Engineer: The target is a DUF6957 domain-containing protein from Gammaproteobacteria: MTDDEALKFMRNKRLNVEFCLVRDWIWIDLNVTPAQLAELEKTRRQPVIIFSHRVIYDSMRRWDVGDLVRTSLLHEFRDGFLFQTLNTDYVLLGEGMRKRVALETVGRIFF

The starting nanobody, numbered sequentially, is: QVQLQESGGGLVQPGGSLRLSCIASGRISSSYDMGWFRQVPGKERTFVSGIDGFEGDTYYVNSVKGRFTISRDRAKNTVYLQMNSLKPEDTAVYYCAAGKGGGLGSYWGQGTQVTVSS

Predicted structure:
Amino acid sequence: MTDDEALKFMRNKRLNVEFCLVRDWIWIDLNVTPAQLAELEKTRRQPVIIFSHRVIYDSMRRWDVGDLVRTSLLHEFRDGFLFQTLNTDYVLLGEGMRKRVALETVGRIFF
Amino acid sequence: QVQLQESGGGLVQPGGSLRLSCIASGRISSSYDMGWFRQVPGKERTFVSGIDGFEGDTYYVNSVKGRFTISRDRAKNTVYLQMNSLKPEDTAVYYCAAGKGGGLGSYWGQGTQVTVSS
Repeated sequence: MTDDEALKFMRNKRLNVEFCLVRDWIWIDLNVTPAQLAELEKTRRQPVIIFSHRVIYDSMRRWDVGDLVRTSLLHEFRDGFLFQTLNTDYVLLGEGMRKRVALETVGRIFF
Repeated sequence: QVQLQESGGGLVQPGGSLRLSCIASGRISSSYDMGWFRQVPGKERTFVSGIDGFEGDTYYVNSVKGRFTISRDRAKNTVYLQMNSLKPEDTAVYYCAAGKGGGLGSYWGQGTQVTVSS
């Protein structure tokens, strides 16, 4: 899916949801304890975030093109490319990577 | 110019409680991620807890989970760290940090000392 095709797809959705297109994304699984996982499930969250250096478009203009993006926690992953947080749909374009990160390392990602 | 100002550190006995505050200047909008790090002399600064700027997701290292609670008052542009059941190993300088989307070193406070000793 090209950038323009993705933009048209997201603009034609009938949901009034904010969205962000990213390329070269990293799917990060967070190492959590069973107790932490249970807490996340109570708030409909999963221990996964996306990290990307390549923002194509952001409907809320929170990030400029080329900014470093770190998403909030995953709510639902749909259709093999739609990474939905509670407030934003992230469209994962092209190929990416997958990594697993300890919670102690999360500070390096956020700050 | 100081962009983040911590307060609330001090001396407390084991099992006691402290509440740290960090007031951010208006240059640091409410959409920034905020968090707490700590440093013991001679060691690197380590992550303690963070709160996501957009959705308010909270993160804790295992050693503080269940004892520390991070929270945020967006109207006051202030983040708090409630520290309960304090242990001697929690003794450190605590630093407030703010960053936008994985931006390490964007803004840091000057630190506040927490000492847990009998």

Analyst: All structures and binding effects here are computed, not measured.

Engineer: The first mutant changes the binder's Gly103 to Gln in CDR3, where glycine grazes the target's Phe110 and Phe111. Is predicted binding diminished?

Analyst: Yes, diminished. No reliable pose emerges, perhaps because the loop cannot accommodate a side chain here as it stands.

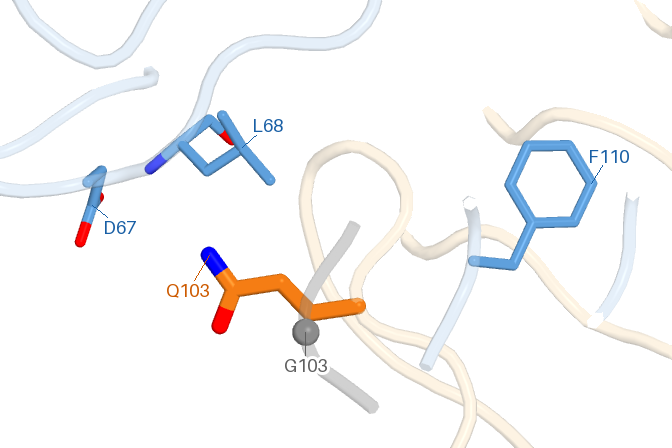
Gly103 to Gln near target Asp67, Leu68 and Phe110, with the old side chain gray, the new orange and target residues blue. Only one of the repeated predictions is pictured each time, with dashes for its possible hydrogen bonds; some don't hold up in repeat predictions, and the text doesn't count them.

Engineer: Gly105, also in CDR3, has no consistent target contact. Does Gly105 to Pro reduce predicted affinity?

Analyst: Yes, it seems to decrease, and the placement becomes uncertain. Proline may restrict a backbone that needs to bend.

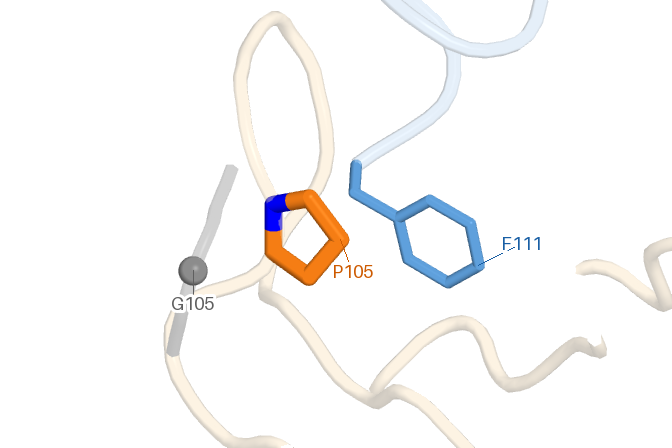
Gly105 to Pro with target Phe111.

Engineer: Tyr59 in CDR2 rests against the target's Leu73, Val106 and Phe110. Will Tyr59 to Asp let the modelled binder engage more strongly?

Analyst: No, far less strongly, with no dependable pose. A short, charged side chain probably suits that hydrophobic patch poorly.

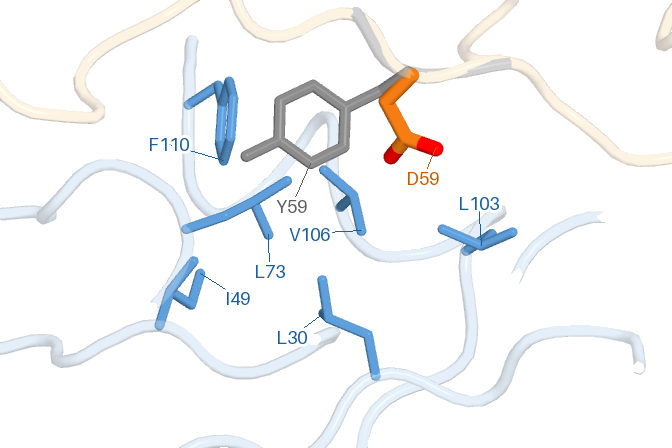
Tyr59 to Asp, laid onto the parent's pose, with target Leu73, Val106 and Phe110.

Engineer: Next come Phe54 to Ile in CDR2 and Gly101 to Ser in CDR3. Phe54 lies against target Arg62 and Trp63, while Gly101 brushes Trp63, Leu68 and Arg70. Is the predicted effect on affinity positive, negative or null?

Analyst: Positive, so this mutant becomes the parent sequence. Ile54 meets the target's Arg62 and Asn87. Ser101 nestles against Trp63, Val69 and Arg70, hydrogen-bonding to the Arg70 backbone, and the binder's Tyr59 trades Leu73 for Leu103 and Phe111. Serine may anchor the loop, but neither replacement can be credited alone.

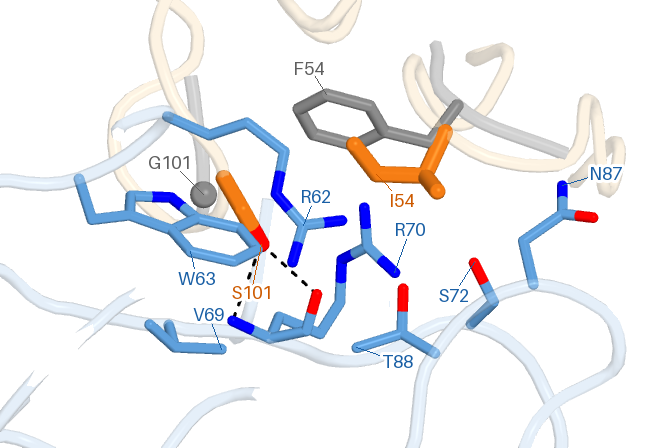
Phe54 to Ile and Gly101 to Ser with target Arg62, Trp63, Arg70 and Asn87.

Engineer: In this parent, Gly103 just skims target Phe111. Is predicted binding diminished by Gly103 to Gln here?

Analyst: No, it is enhanced, and Gln103 is carried forward. It hydrogen-bonds to the target's Asp67 and Leu68 backbone, and pairs backbone to backbone with Phe111. The preceding replacements may have positioned the loop to accept a side chain it previously could not.

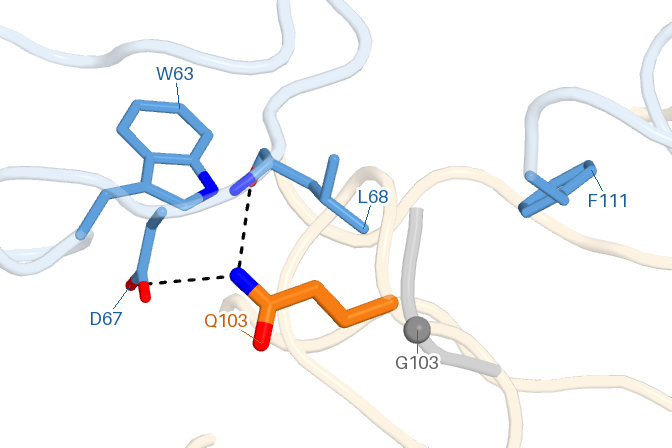
Gly103 to Gln with target Trp63, Asp67, Leu68 and Phe111.

Engineer: Now Asp57 to Ile in CDR2, with Lys100 to Tyr in CDR3. Asp57 forms a salt bridge with target Arg45 and bonds to the Leu73 backbone. Lys100 touches Arg62 and Trp63 and bridges to Asp64 and Asp67. Does the pair reduce predicted affinity?

Analyst: Yes, it seems to fall sharply, leaving no trustworthy pose. Both replacements remove a charge that complements the target, though their shares cannot be separated.

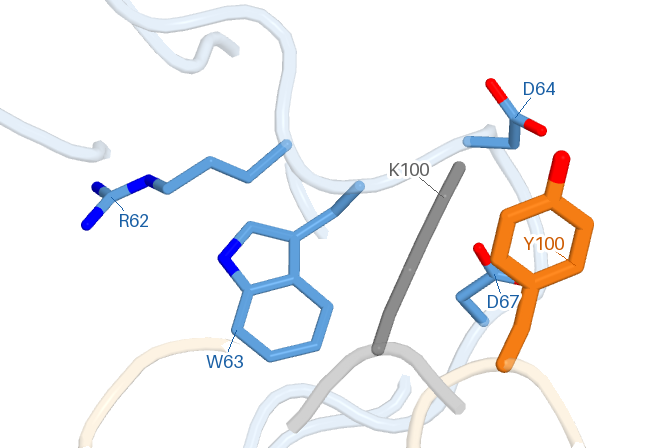
Lys100 to Tyr with target Arg62, Trp63, Asp64 and Asp67.

Engineer: Glu55 in CDR2 touches target Ser72 and hydrogen-bonds to Thr85 and the backbones of Leu86 and Asn87. Will Glu55 to Asp give stronger predicted engagement?

Analyst: Yes, stronger, and Asp55 joins the parent sequence. It hydrogen-bonds to the target's Ser72, Asn87 and Leu86 backbone, while its own backbone bonds to Arg45. The shorter side chain probably fits this polar loop more snugly with the same charge.

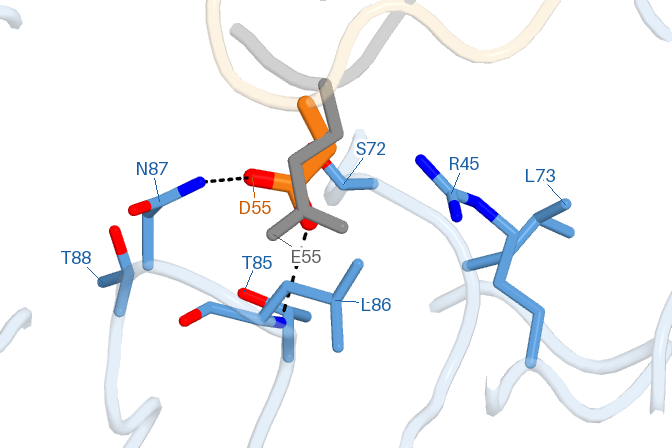
Glu55 to Asp with target Arg45, Ser72, Leu86 and Asn87.

Engineer: Tyr59 now sits against target Leu103, Val106 and Phe111. Is the predicted effect of Tyr59 to Asn positive, negative or null?

Analyst: Strongly negative, with no settled pose. Asparagine is neutral, so aspartate's charge was probably not the whole problem; neither covers this surface as a ring can.

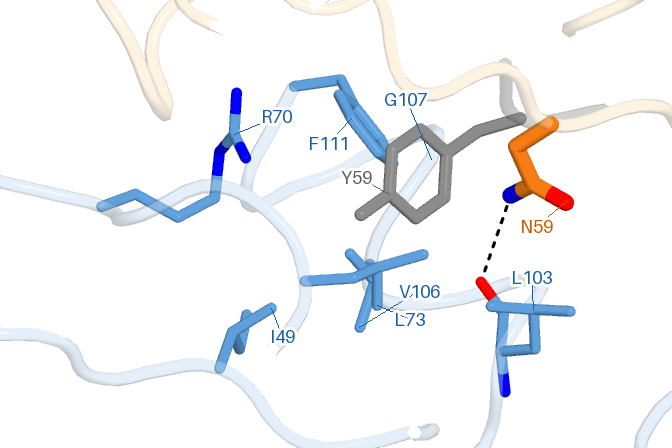
Tyr59 to Asn with target Leu103, Val106 and Phe111.

Engineer: Asp55 holds its hydrogen bonds to target Arg45, Ser72, Leu86 and Asn87. Is predicted binding diminished by Asp55 to Asn?

Analyst: Yes, greatly. Asn55 keeps only a touch on Ser72. The shape is similar, but an amide replaces an accepting oxygen with a donor and drops the charge, so the site appears to want a carboxylate.

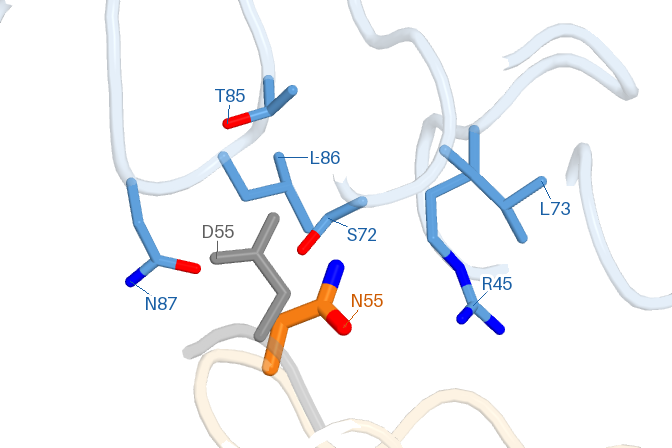
Asp55 to Asn with target Arg45, Ser72, Leu86 and Asn87.

Engineer: At that same polar site, does Asp55 to Trp reduce predicted affinity?

Analyst: Yes, it seems to drop steeply, and the binder finds no clear placement. Tryptophan lacks the carboxylate and is probably too bulky as well.

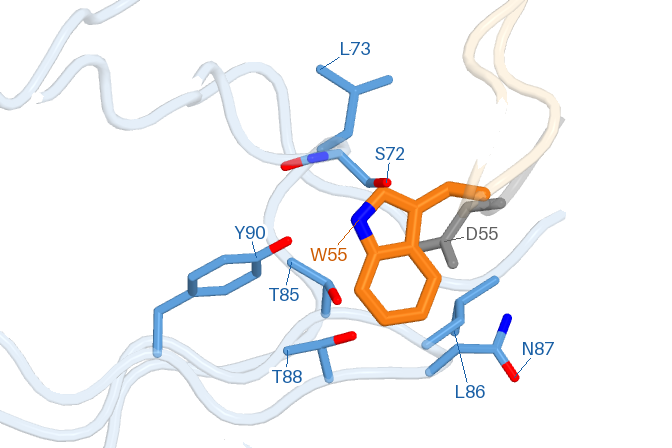
Asp55 to Trp, laid onto the parent's pose, with target Ser72, Leu86 and Asn87.

Engineer: Gln103 bonds to the backbones of target Leu68 and Phe111. Will Gln103 to Tyr let the modelled binder engage more strongly?

Analyst: No, about as strongly, so glutamine stays. Tyr103 keeps a bond to the Leu68 backbone and leans on Asp67 and Leu68, perhaps offsetting the lost pairing with Phe111.

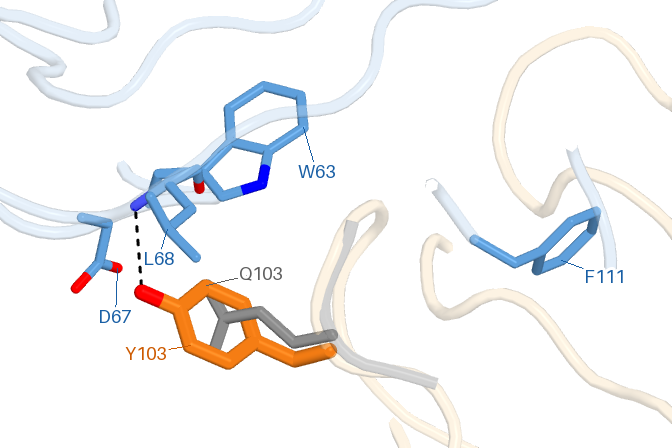
Gln103 to Tyr with target Asp67, Leu68 and Phe111.

Engineer: Consider Gly50 to Gln with Asp57 to Tyr, both in CDR2. Gly50 grazes target Phe111, and Asp57 holds Arg45 and Leu73. Is the predicted effect positive, negative or null?

Analyst: Strongly negative. Gln50 bonds to the target's Gly107 backbone and Tyr57 lies against Leu40, Arg45 and Leu73. But position 57 loses its salt bridge and backbone bond, even though the binder's Asp55 now bridges to Arg45. That loss, crowding at position 50, or both could be responsible.

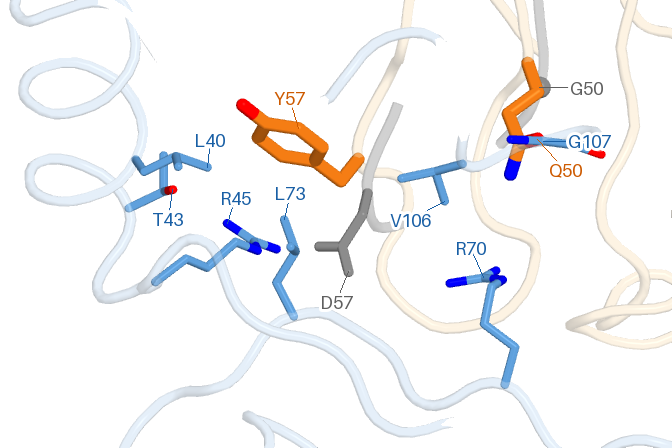
Gly50 to Gln and Asp57 to Tyr with target Leu40, Arg45, Leu73 and Gly107.

Engineer: Asp52 in CDR2 makes a salt bridge with target Arg70 and a hydrogen bond to Ser72. Is predicted binding diminished by Asp52 to Tyr?

Analyst: Yes, severely, and no convincing pose remains. A large neutral ring cannot balance the arginine's charge and may crowd it.

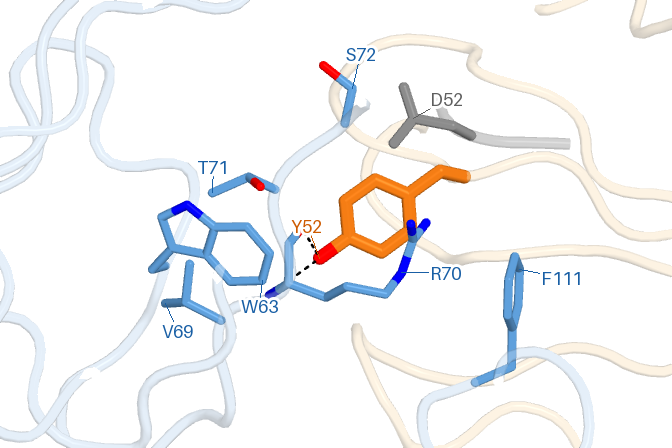
Asp52 to Tyr with target Arg70 and Ser72.

Engineer: Back at Gln103, with its bonds to target Leu68 and Phe111, does Gln103 to Thr reduce predicted affinity?

Analyst: No, it seems steady, and the parent is unchanged. Thr103 retains the backbone pairing with Phe111 but not the Leu68 bond. Since glutamine, tyrosine and threonine fare alike, no particular side-chain contact looks essential.

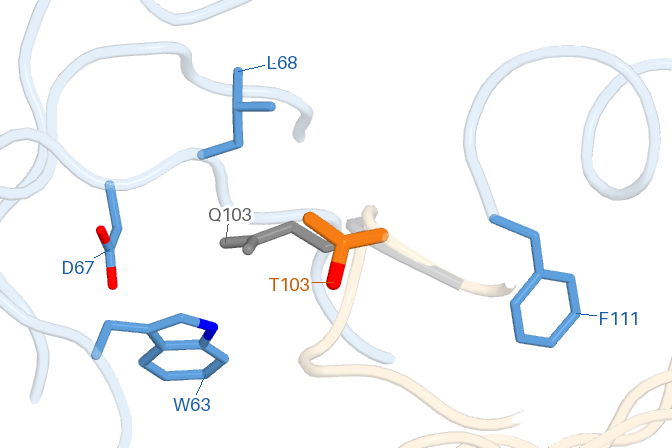
Gln103 to Thr with target Asp67, Leu68 and Phe111.

Engineer: Ser101 tucks against target Trp63 and Arg70, bonding to both through its backbone. Will Ser101 to Leu give stronger predicted engagement?

Analyst: No, much weaker. Leu101 touches only Trp63, and the binder's Gly102 and Gln103 lose their backbone pairing with target Phe111. The larger side chain likely pushes the loop out of place.

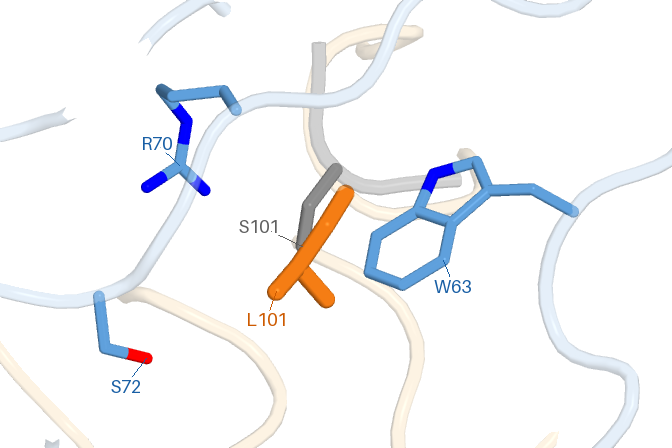
Ser101 to Leu with target Trp63, Arg70 and Ser72.

Engineer: Tyr59 still covers target Leu103, Val106 and Phe111. Is the predicted effect of Tyr59 to Leu positive, negative or null?

Analyst: Strongly negative. Leu59 touches the same residues, so those contacts alone do not explain it. The binder's Asp55 loses bonds to target Arg45 and Leu86, suggesting that tyrosine's size and shape may help seat CDR2.

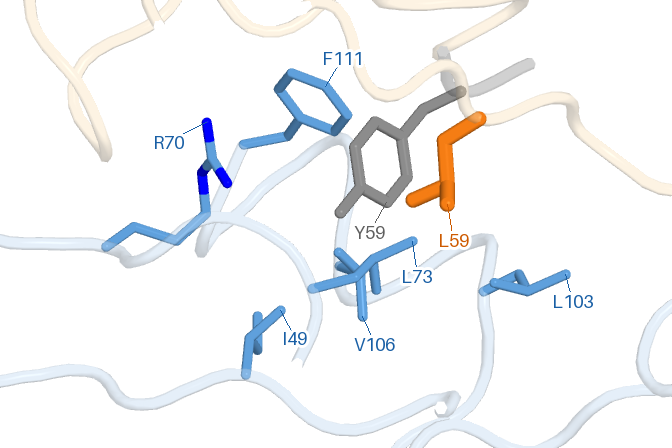
Tyr59 to Leu with target Leu103, Val106 and Phe111.

Engineer: Which design is best overall?

Analyst: The one carrying Phe54 to Ile, Glu55 to Asp, Gly101 to Ser and Gly103 to Gln. It is predicted to bind far better than the start, with a confidently modelled interface: QVQLQESGGGLVQPGGSLRLSCIASGRISSSYDMGWFRQVPGKERTFVSGIDGIDGDTYYVNSVKGRFTISRDRAKNTVYLQMNSLKPEDTAVYYCAAGKSGQLGSYWGQGTQVTVSS

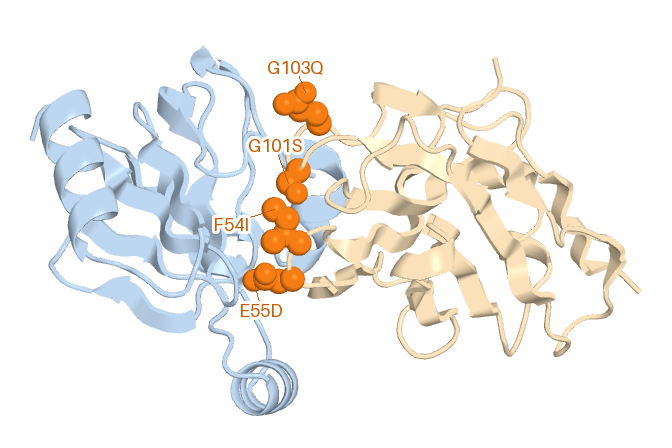
The final complex, with the target pale blue, the binder pale orange and side chains that differ from the start as orange spheres.

Engineer: What does this target want from a binder?

Analyst: The predictions favor acidic residues in CDR2: Asp52 facing target Arg70 and Ser72, Asp55 among Ser72, Leu86 and Asn87, and probably Asp57 against Arg45. They favor Tyr59 over the hydrophobic patch of target Leu103, Val106 and Phe111.

In CDR3, they favor a small residue at 101 beside target Trp63 and Arg70, with the following backbone paired to Phe111. Position 103 accepts varied side chains once Ile54 and Ser101 are present. Lys100 complements target Asp64 and Asp67, though like Asp57 it is only ever replaced alongside another residue.

They disfavor removing the carboxylates at 52 and 55, shrinking Tyr59 even to leucine, adding bulk at 101, and placing proline at 105.